# Editing a minibinder against a bacterial nucleotidyltransferase

The target is a bacterial nucleotidyltransferase.

Target sequence: MARGEKLQRSFEDFKASFEKLNEAVSDTFRAQYKEEIIIEIVTKRFEYTYETLWKLLKELLLEEGVETATPLQCFKEAFKIGLVSQESEEIFPLIVKKRNEIVHIYSADKAYEIYLLIRNSFIPAITAVSKNLQKRIHIS

Starting binder: QSFGYRFSQEPTTKEERIEEAFRNFKDAAARVALYLKNGPDNEYLDEEETFDALKITLRDFLRALQ

The two are predicted to dock like this:
Amino acid sequence: MARGEKLQRSFEDFKASFEKLNEAVSDTFRAQYKEEIIIEIVTKRFEYTYETLWKLLKELLLEEGVETATPLQCFKEAFKIGLVSQESEEIFPLIVKKRNEIVHIYSADKAYEIYLLIRNSFIPAITAVSKNLQKRIHIS
Amino acid sequence: QSFGYRFSQEPTTKEERIEEAFRNFKDAAARVALYLKNGPDNEYLDEEETFDALKITLRDFLRALQ
Repeated sequence: MARGEKLQRSFEDFKASFEKLNEAVSDTFRAQYKEEIIIEIVTKRFEYTYETLWKLLKELLLEEGVETATPLQCFKEAFKIGLVSQESEEIFPLIVKKRNEIVHIYSADKAYEIYLLIRNSFIPAITAVSKNLQKRIHIS
Repeated sequence: QSFGYRFSQEPTTKEERIEEAFRNFKDAAARVALYLKNGPDNEYLDEEETFDALKITLRDFLRALQ
């Protein structure tokens, strides 16, 4: 697959997953289900978005000569090149931490805590990165 | 990966480089744990990529200790 074609496909995968995550936190969508179900849907769609985002960044960084192996490395390198803003600097390490903690969600209190972080903190930070990615990938 | 970790703080000492390499290793290890919890039906974590990241980050950590 041509290099630019692979990167564009990864960008479309990220946009599709992020659109679904944004749908799940919308007032219209949340009105359709009990809170417990919304939390589960939002958390799952966040997992999708997280995975597609860091893999997209990995591919973009590789085109620029930067090799990465982990999401944390991808987000740090993205910060160095301006895709992750200074306003989001503290958020992305927390995103990594909370994504990795999902394996240990065994209580309703923990699930709700992560859901609130996703809705109120993580989505705005990812939105900002999405706008920066749009400009960088679709320079025209 | 503590709340105090900031991307703008580049490691400038050997000790700081060791800490950063260890953070990367811990991230890779946490992802191996995610892979193992979900088993072979994992939709998001490729086995080879996930374990390669662990190998790479462990190697980098050991190199930083030198």

None of these binders has been made or tested; all structures and binding effects are predictions.

## Variant 1

Q: Binder F7, in a loop, packs against target L72, F75, K76, F79, F92 and P93. Does F to L at position 7 reduce predicted affinity?

A: Yes, sharply, so the starting binder remains the working design. Leucine keeps much of the patch but misses target L72 and F92, and binder E10 loses its salt bridge to target K76. The smaller side chain probably underfills this largely hydrophobic pocket.

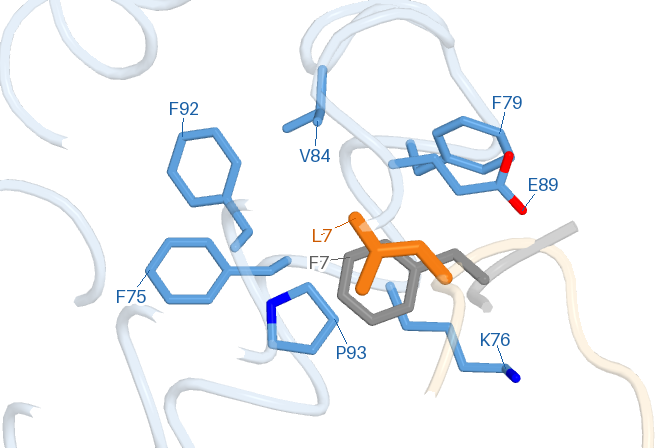
F to L at position 7 beside target F75, F79 and F92, with the old side chain gray, the new one orange and target residues blue. Each close-up shows one of several predicted models, with close polar atoms joined by dashes; the description keeps to bonds found in a majority of the models.

## Variant 2

Q: The edits are Q to E at position 1, Q to K at 9 and T to E at 57. Binder Q1 has no steady contact, Q9 grazes target K76, and helical T57 grazes target T70. If only predicted gains merit the budget, does this variant qualify?

A: It doesn't; predicted binding falls steeply, and no reliable pose emerges. The faint original contacts don't explain this, and no single edit can be blamed.

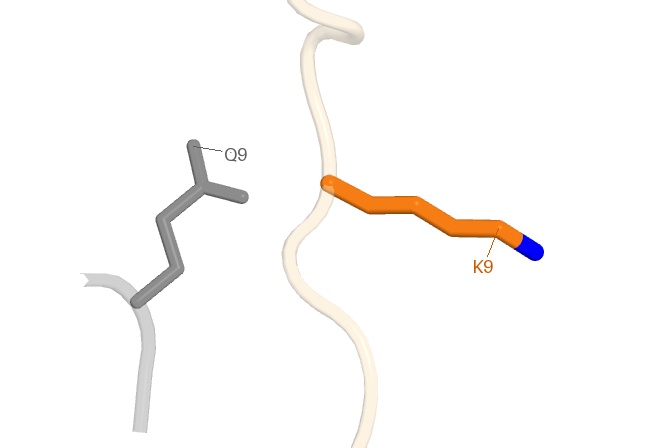
Q to K at position 9, laid onto the earlier pose, with no target residue close enough to draw.

## Variant 3

Q: Binder R6 forms a salt bridge with target E90, F7 fills its pocket, and L34 rests on target V103. What happens with R to A at position 6, F to H at 7 and L to Y at 34?

A: Predicted binding gets much weaker, and the binder's placement becomes uncertain. Removing a charge pair while making the pocket residue more polar may be responsible, but the effects cannot be separated.

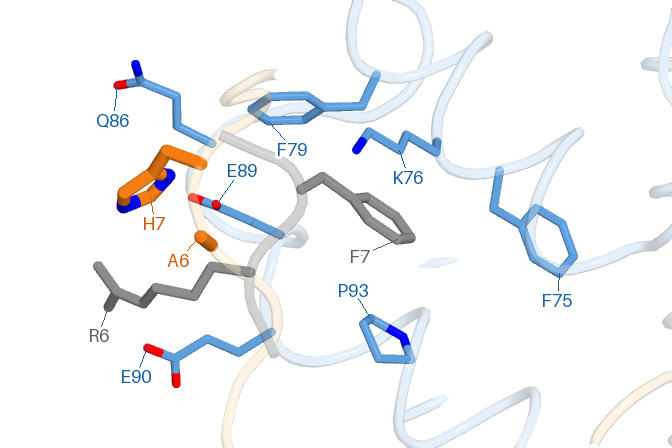
R to A at position 6 and F to H at 7, laid onto the earlier pose near target F75, F79 and E90.

## Variant 4

Q: Binder A30, in the first helix, lies against target N100. With A to V at position 30, is binding better or worse than the working design's?

A: Much worse, by prediction. Valine still meets N100, but binder D27 stops packing on target L72, and binder K37 on target V103. Fresh contacts elsewhere don't compensate. A branched side chain may nudge the helix out of place.

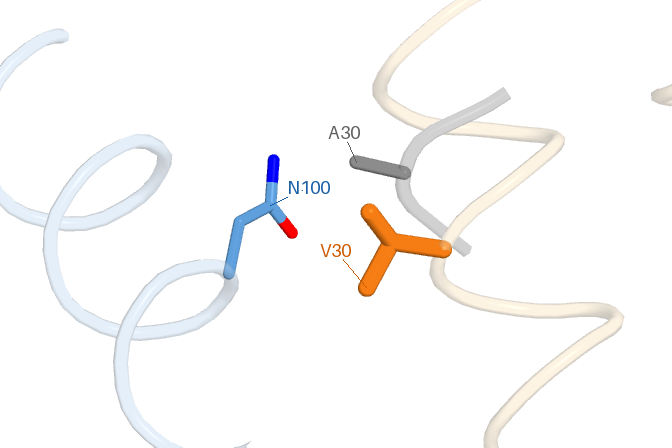
A to V at position 30, next to target N100.

## Variant 5

Q: Binder R31, in the first helix, forms a salt bridge with target E51 and packs against target W54 and P71. True or false: R to Q at position 31 makes the binder hold less tightly.

A: False; it is predicted to bind more tightly and becomes the working design. Glutamine keeps only P71, but binder D27 gains a hydrogen bond to target T70, and binder R23 settles against target L72. A shorter, neutral side chain may let the helix seat better, outweighing the lost salt bridge.

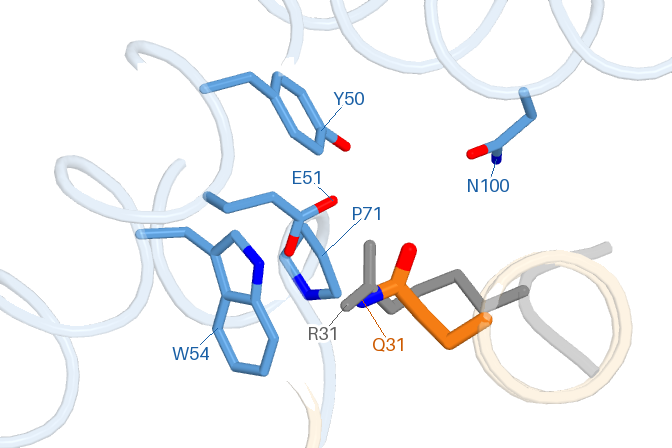
R to Q at position 31, among target E51, W54 and P71.

## Variant 6

Q: Binder F7 occupies its pocket, while Q9 and K37 only brush target K76 and V103, respectively. Do F to L at position 7, Q to K at 9 and K to A at 37 reduce affinity?

A: Yes, predicted affinity decreases. Leucine again misses target L72 and F92, binder K9 makes a backbone hydrogen bond with target K76, and binder A37 has no lasting contact. The underfilled pocket is a plausible cause.

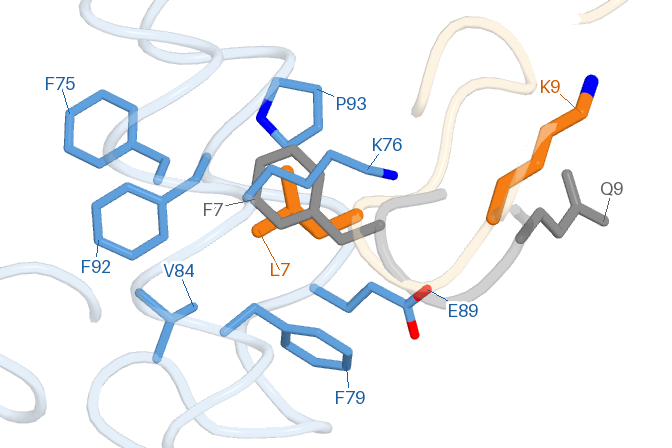
F to L at position 7 and Q to K at 9, near target K76, F79 and F92.

## Variant 7

Q: In the working design, binder F7 still reaches target L72 and F92. Does F to L at position 7, alone, earn a place in a budget reserved for improvements?

A: It doesn't; predicted binding goes down. Leucine picks up target V84 but loses both L72 and F92. This edit could therefore account for the previous variant's decline by itself.

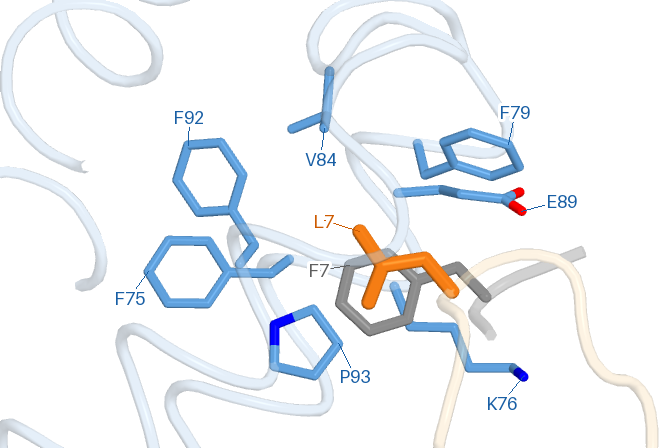
F to L at position 7, with target F75, V84 and F92.

## Variant 8

Q: Binder Y5 packs on target L72 and P93, A30 on target N100, and A53, in the second helix, on target A69. What follows from Y to E at position 5, A to P at 30 and A to Q at 53?

A: Predicted binding weakens greatly, with no dependable pose. Each edit is suspect: glutamate puts charge on a hydrophobic surface, proline disrupts helices, and glutamine adds bulk at a close contact.

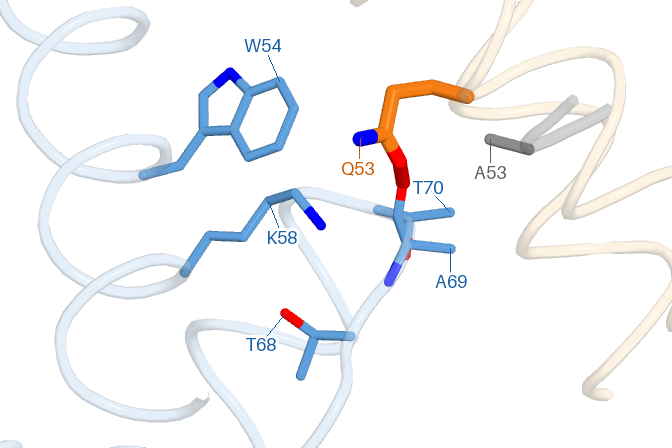
A to Q at position 53, near target W54, A69 and T70.

## Variant 9

Q: Binder R23, in the first helix, leans on target L72. Would R to I at position 23 bind better or worse than the working design?

A: Far worse, as modelled, and the complex has no trustworthy pose. A hydrophobic neighbor evidently doesn't guarantee that isoleucine fits. Arginine's flexibility or charge may matter, though the contacts don't settle this.

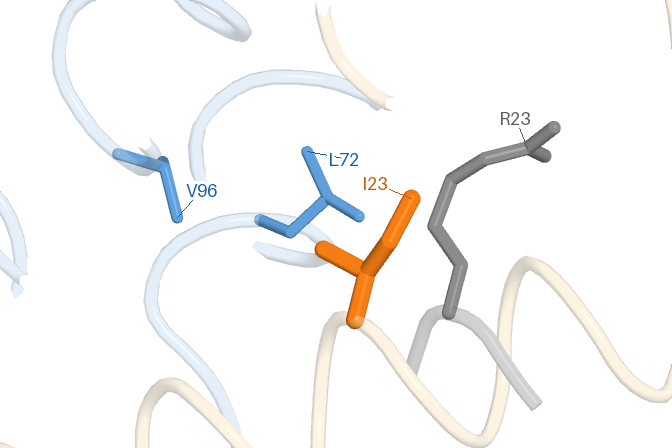
R to I at position 23, near target L72 and V96.

## Variant 10

Q: Binder S2, in the opening loop, just grazes target E90. True or false: S to Y at position 2 loosens binding.

A: False; predicted binding is roughly equal, and the working design stays. Tyrosine only brushes target K97, so the ring probably buries too little surface to help.

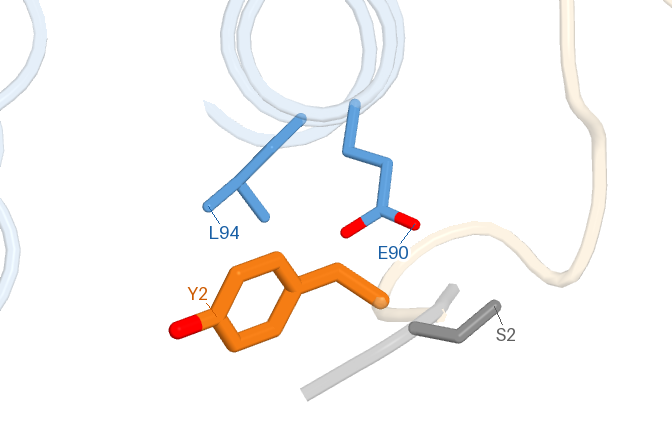
S to Y at position 2, with the old binder laid onto the new pose near target E90 and L94.

## Variant 11

Q: Along the binder's first helix, A30 touches target N100, L34 packs on target R99 and V103, and N38 has no steady partner. Do A to G at position 30, L to Y at 34 and N to K at 38 reduce affinity?

A: No, predicted affinity increases, and all three edits enter the working design. Binder Y34 keeps leucine's contacts and adds packing and a hydrogen bond with target E47. Binder K38 forms a salt bridge with E47, despite the like charge of nearby target K44. Binder G30 only skims target R99 and N100. Engaging E47 may drive the gain, but no edit is isolated.

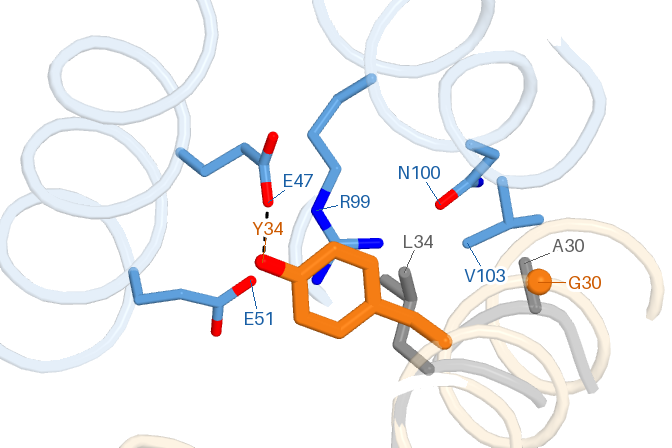
L to Y at position 34 and A to G at 30, facing target E47, R99, N100 and V103.

## Variant 12

Q: Binder F7 retains its pocket contacts, including target L72 and F92. On this working design, does F to L at position 7 qualify as an improvement worth funding?

A: It doesn't; predicted binding drops heavily. Leucine reaches target V84 and makes backbone hydrogen bonds, yet once more misses L72 and F92. Gains along the helix apparently cannot replace the ring.

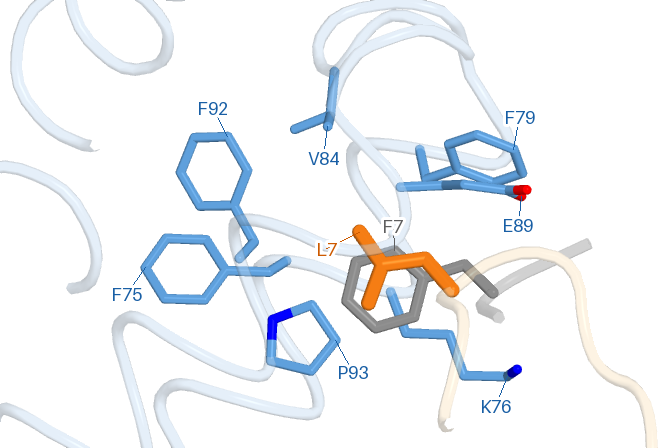
F to L at position 7, surrounded by target F75, F79, V84 and F92.

## Variant 13

Q: Binder R23 now makes only light contact with target L72. What happens with R to F at position 23?

A: Binding is predicted to weaken. Phenylalanine touches L72 just as lightly. Together with the isoleucine result, this suggests that the position is too exposed to reward a hydrophobic side chain.

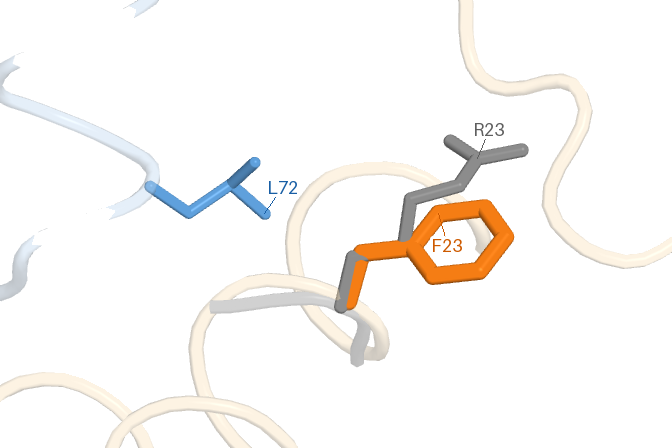
R to F at position 23, beside target L72.

## Variant 14

Q: Binder E49, in the second helix, forms salt bridges with target K55 and K58. Before ordering E to Y at position 49, should we expect better or worse binding?

A: Worse; predicted binding drops. Tyrosine packs against target W54 and K58, but the salt bridges disappear. These lysines seem to prefer an opposite charge to a ring.

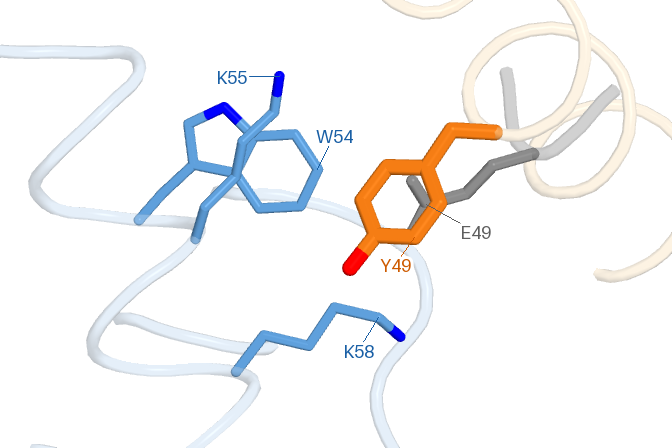
E to Y at position 49, with target W54, K55 and K58.

## Variant 15

Q: Binder A28 grazes target T70, L45 packs on target E51, and E49 pairs with target K55 and K58. True or false: A to L at position 28, L to R at 45 and E to F at 49 together loosen binding.

A: True, and the predicted loss is large. Binder L28 and F49 both meet target W54, but binder R45 finds no steady partner, and position 49 loses its salt bridges. That loss probably contributes, as with tyrosine, though the other edits may share the blame.

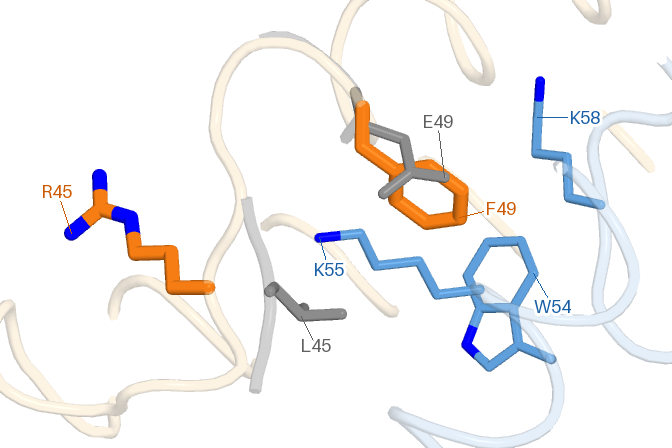
E to F at position 49 and L to R at 45, with the old binder laid onto the new pose near target W54, K55 and K58.

## Variant 16

Q: Binder S8 packs on target F79 and hydrogen-bonds to target E89, while binder R17 and F25 have no steady target contacts. Do S to G at position 8, R to K at 17 and F to L at 25 reduce affinity?

A: No, predicted affinity holds steady, and the working design is unchanged. Glycine keeps only the backbone hydrogen bond to E89, and the other two positions stay clear of the target. Serine's side chain may be dispensable.

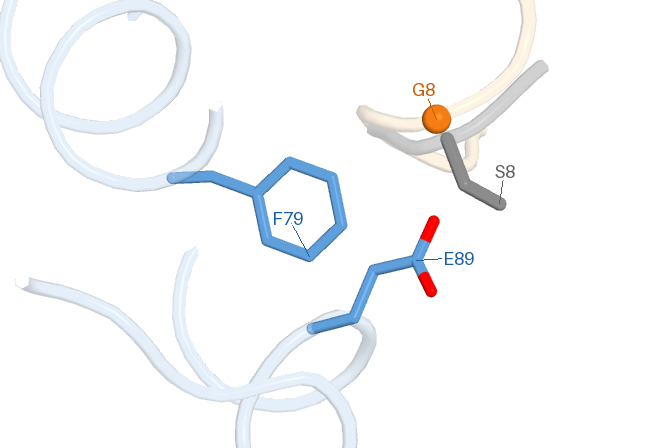
S to G at position 8, beside target F79 and E89.

## Variant 17

Q: Binder E43, in the loop between the first two helices, only skims target Y48. With a budget for gains alone, does E to P at position 43 qualify?

A: It qualifies; predicted binding goes up, and this becomes the working design. Proline packs against Y48, which also gains packing from binder N42 and a backbone hydrogen bond from binder D41. Proline may stiffen the loop in a shape that suits the aromatic ring.

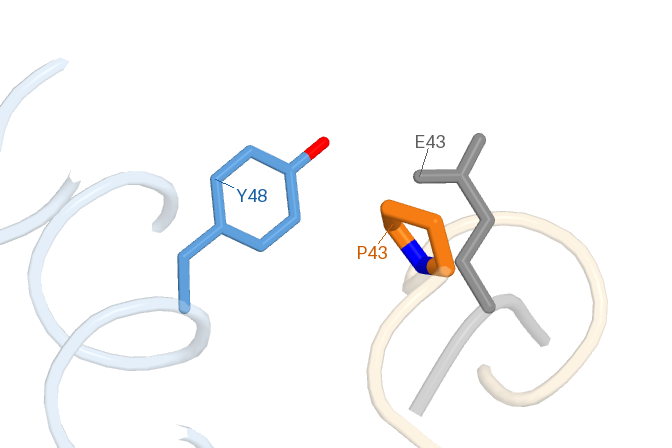
E to P at position 43, next to target Y48.

## Variant 18

Q: Binder A53 rests on target A69. What does A to T at position 53 do to binding?

A: It becomes much weaker in the prediction. Threonine hydrogen-bonds to the backbone of A69 and touches target T70, but binder I56 loses its packing on A69. The branched side chain probably crowds a close fit.

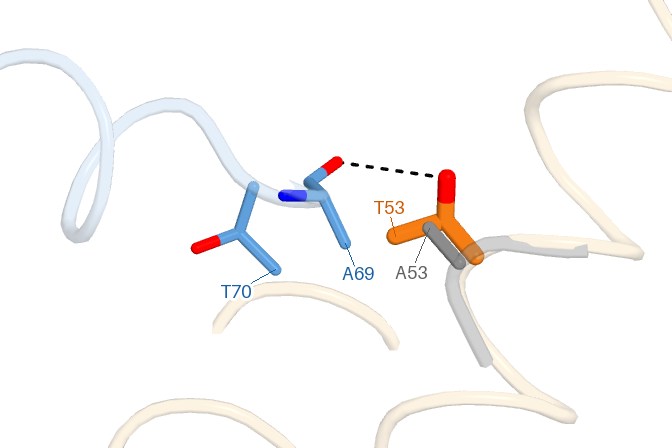
A to T at position 53, beside target A69 and T70.

## What the predictions favor

The best design is variant 17, with a confidently modelled interface and far better predicted binding than the start. It carries A to G at position 30, R to Q at 31, L to Y at 34, N to K at 38 and E to P at 43.

Final binder: QSFGYRFSQEPTTKEERIEEAFRNFKDAAGQVAYYLKKGPDNPYLDEEETFDALKITLRDFLRALQ

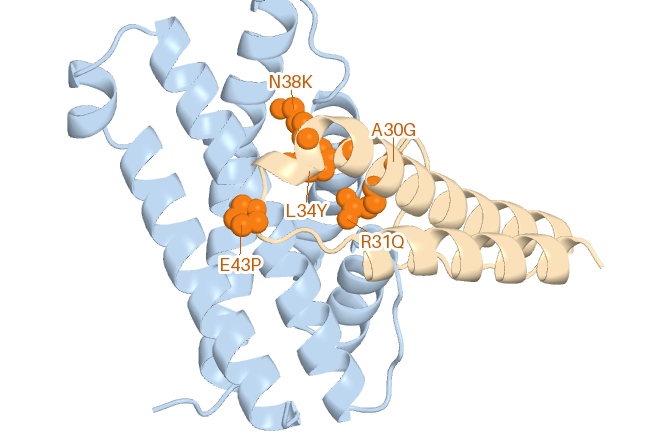
The final complex, with the target pale blue, the binder pale orange and side chains that differ from the start as orange spheres.

The predictions favor phenylalanine at binder position 7, filling the pocket lined by target L72, F75, F79, F92 and P93. Around it, binder Y5 adds packing, while binder R6, E10 and E20 pair with target E90, K76 and K80.

Along the first helix, binder D27 hydrogen-bonds to target T70 and N100, and glutamine is preferred to arginine at 31. Tyrosine at 34 and lysine at 38, favored as a set with glycine at 30, engage target E47. Further on, target Y48 suits proline at binder position 43, and target K55 suits an acid at 49.

The predictions argue against leucine at binder position 7, hydrophobic replacements for arginine at 23, rings at 49, and branched side chains at 30 and 53, where small residues seem to fit best.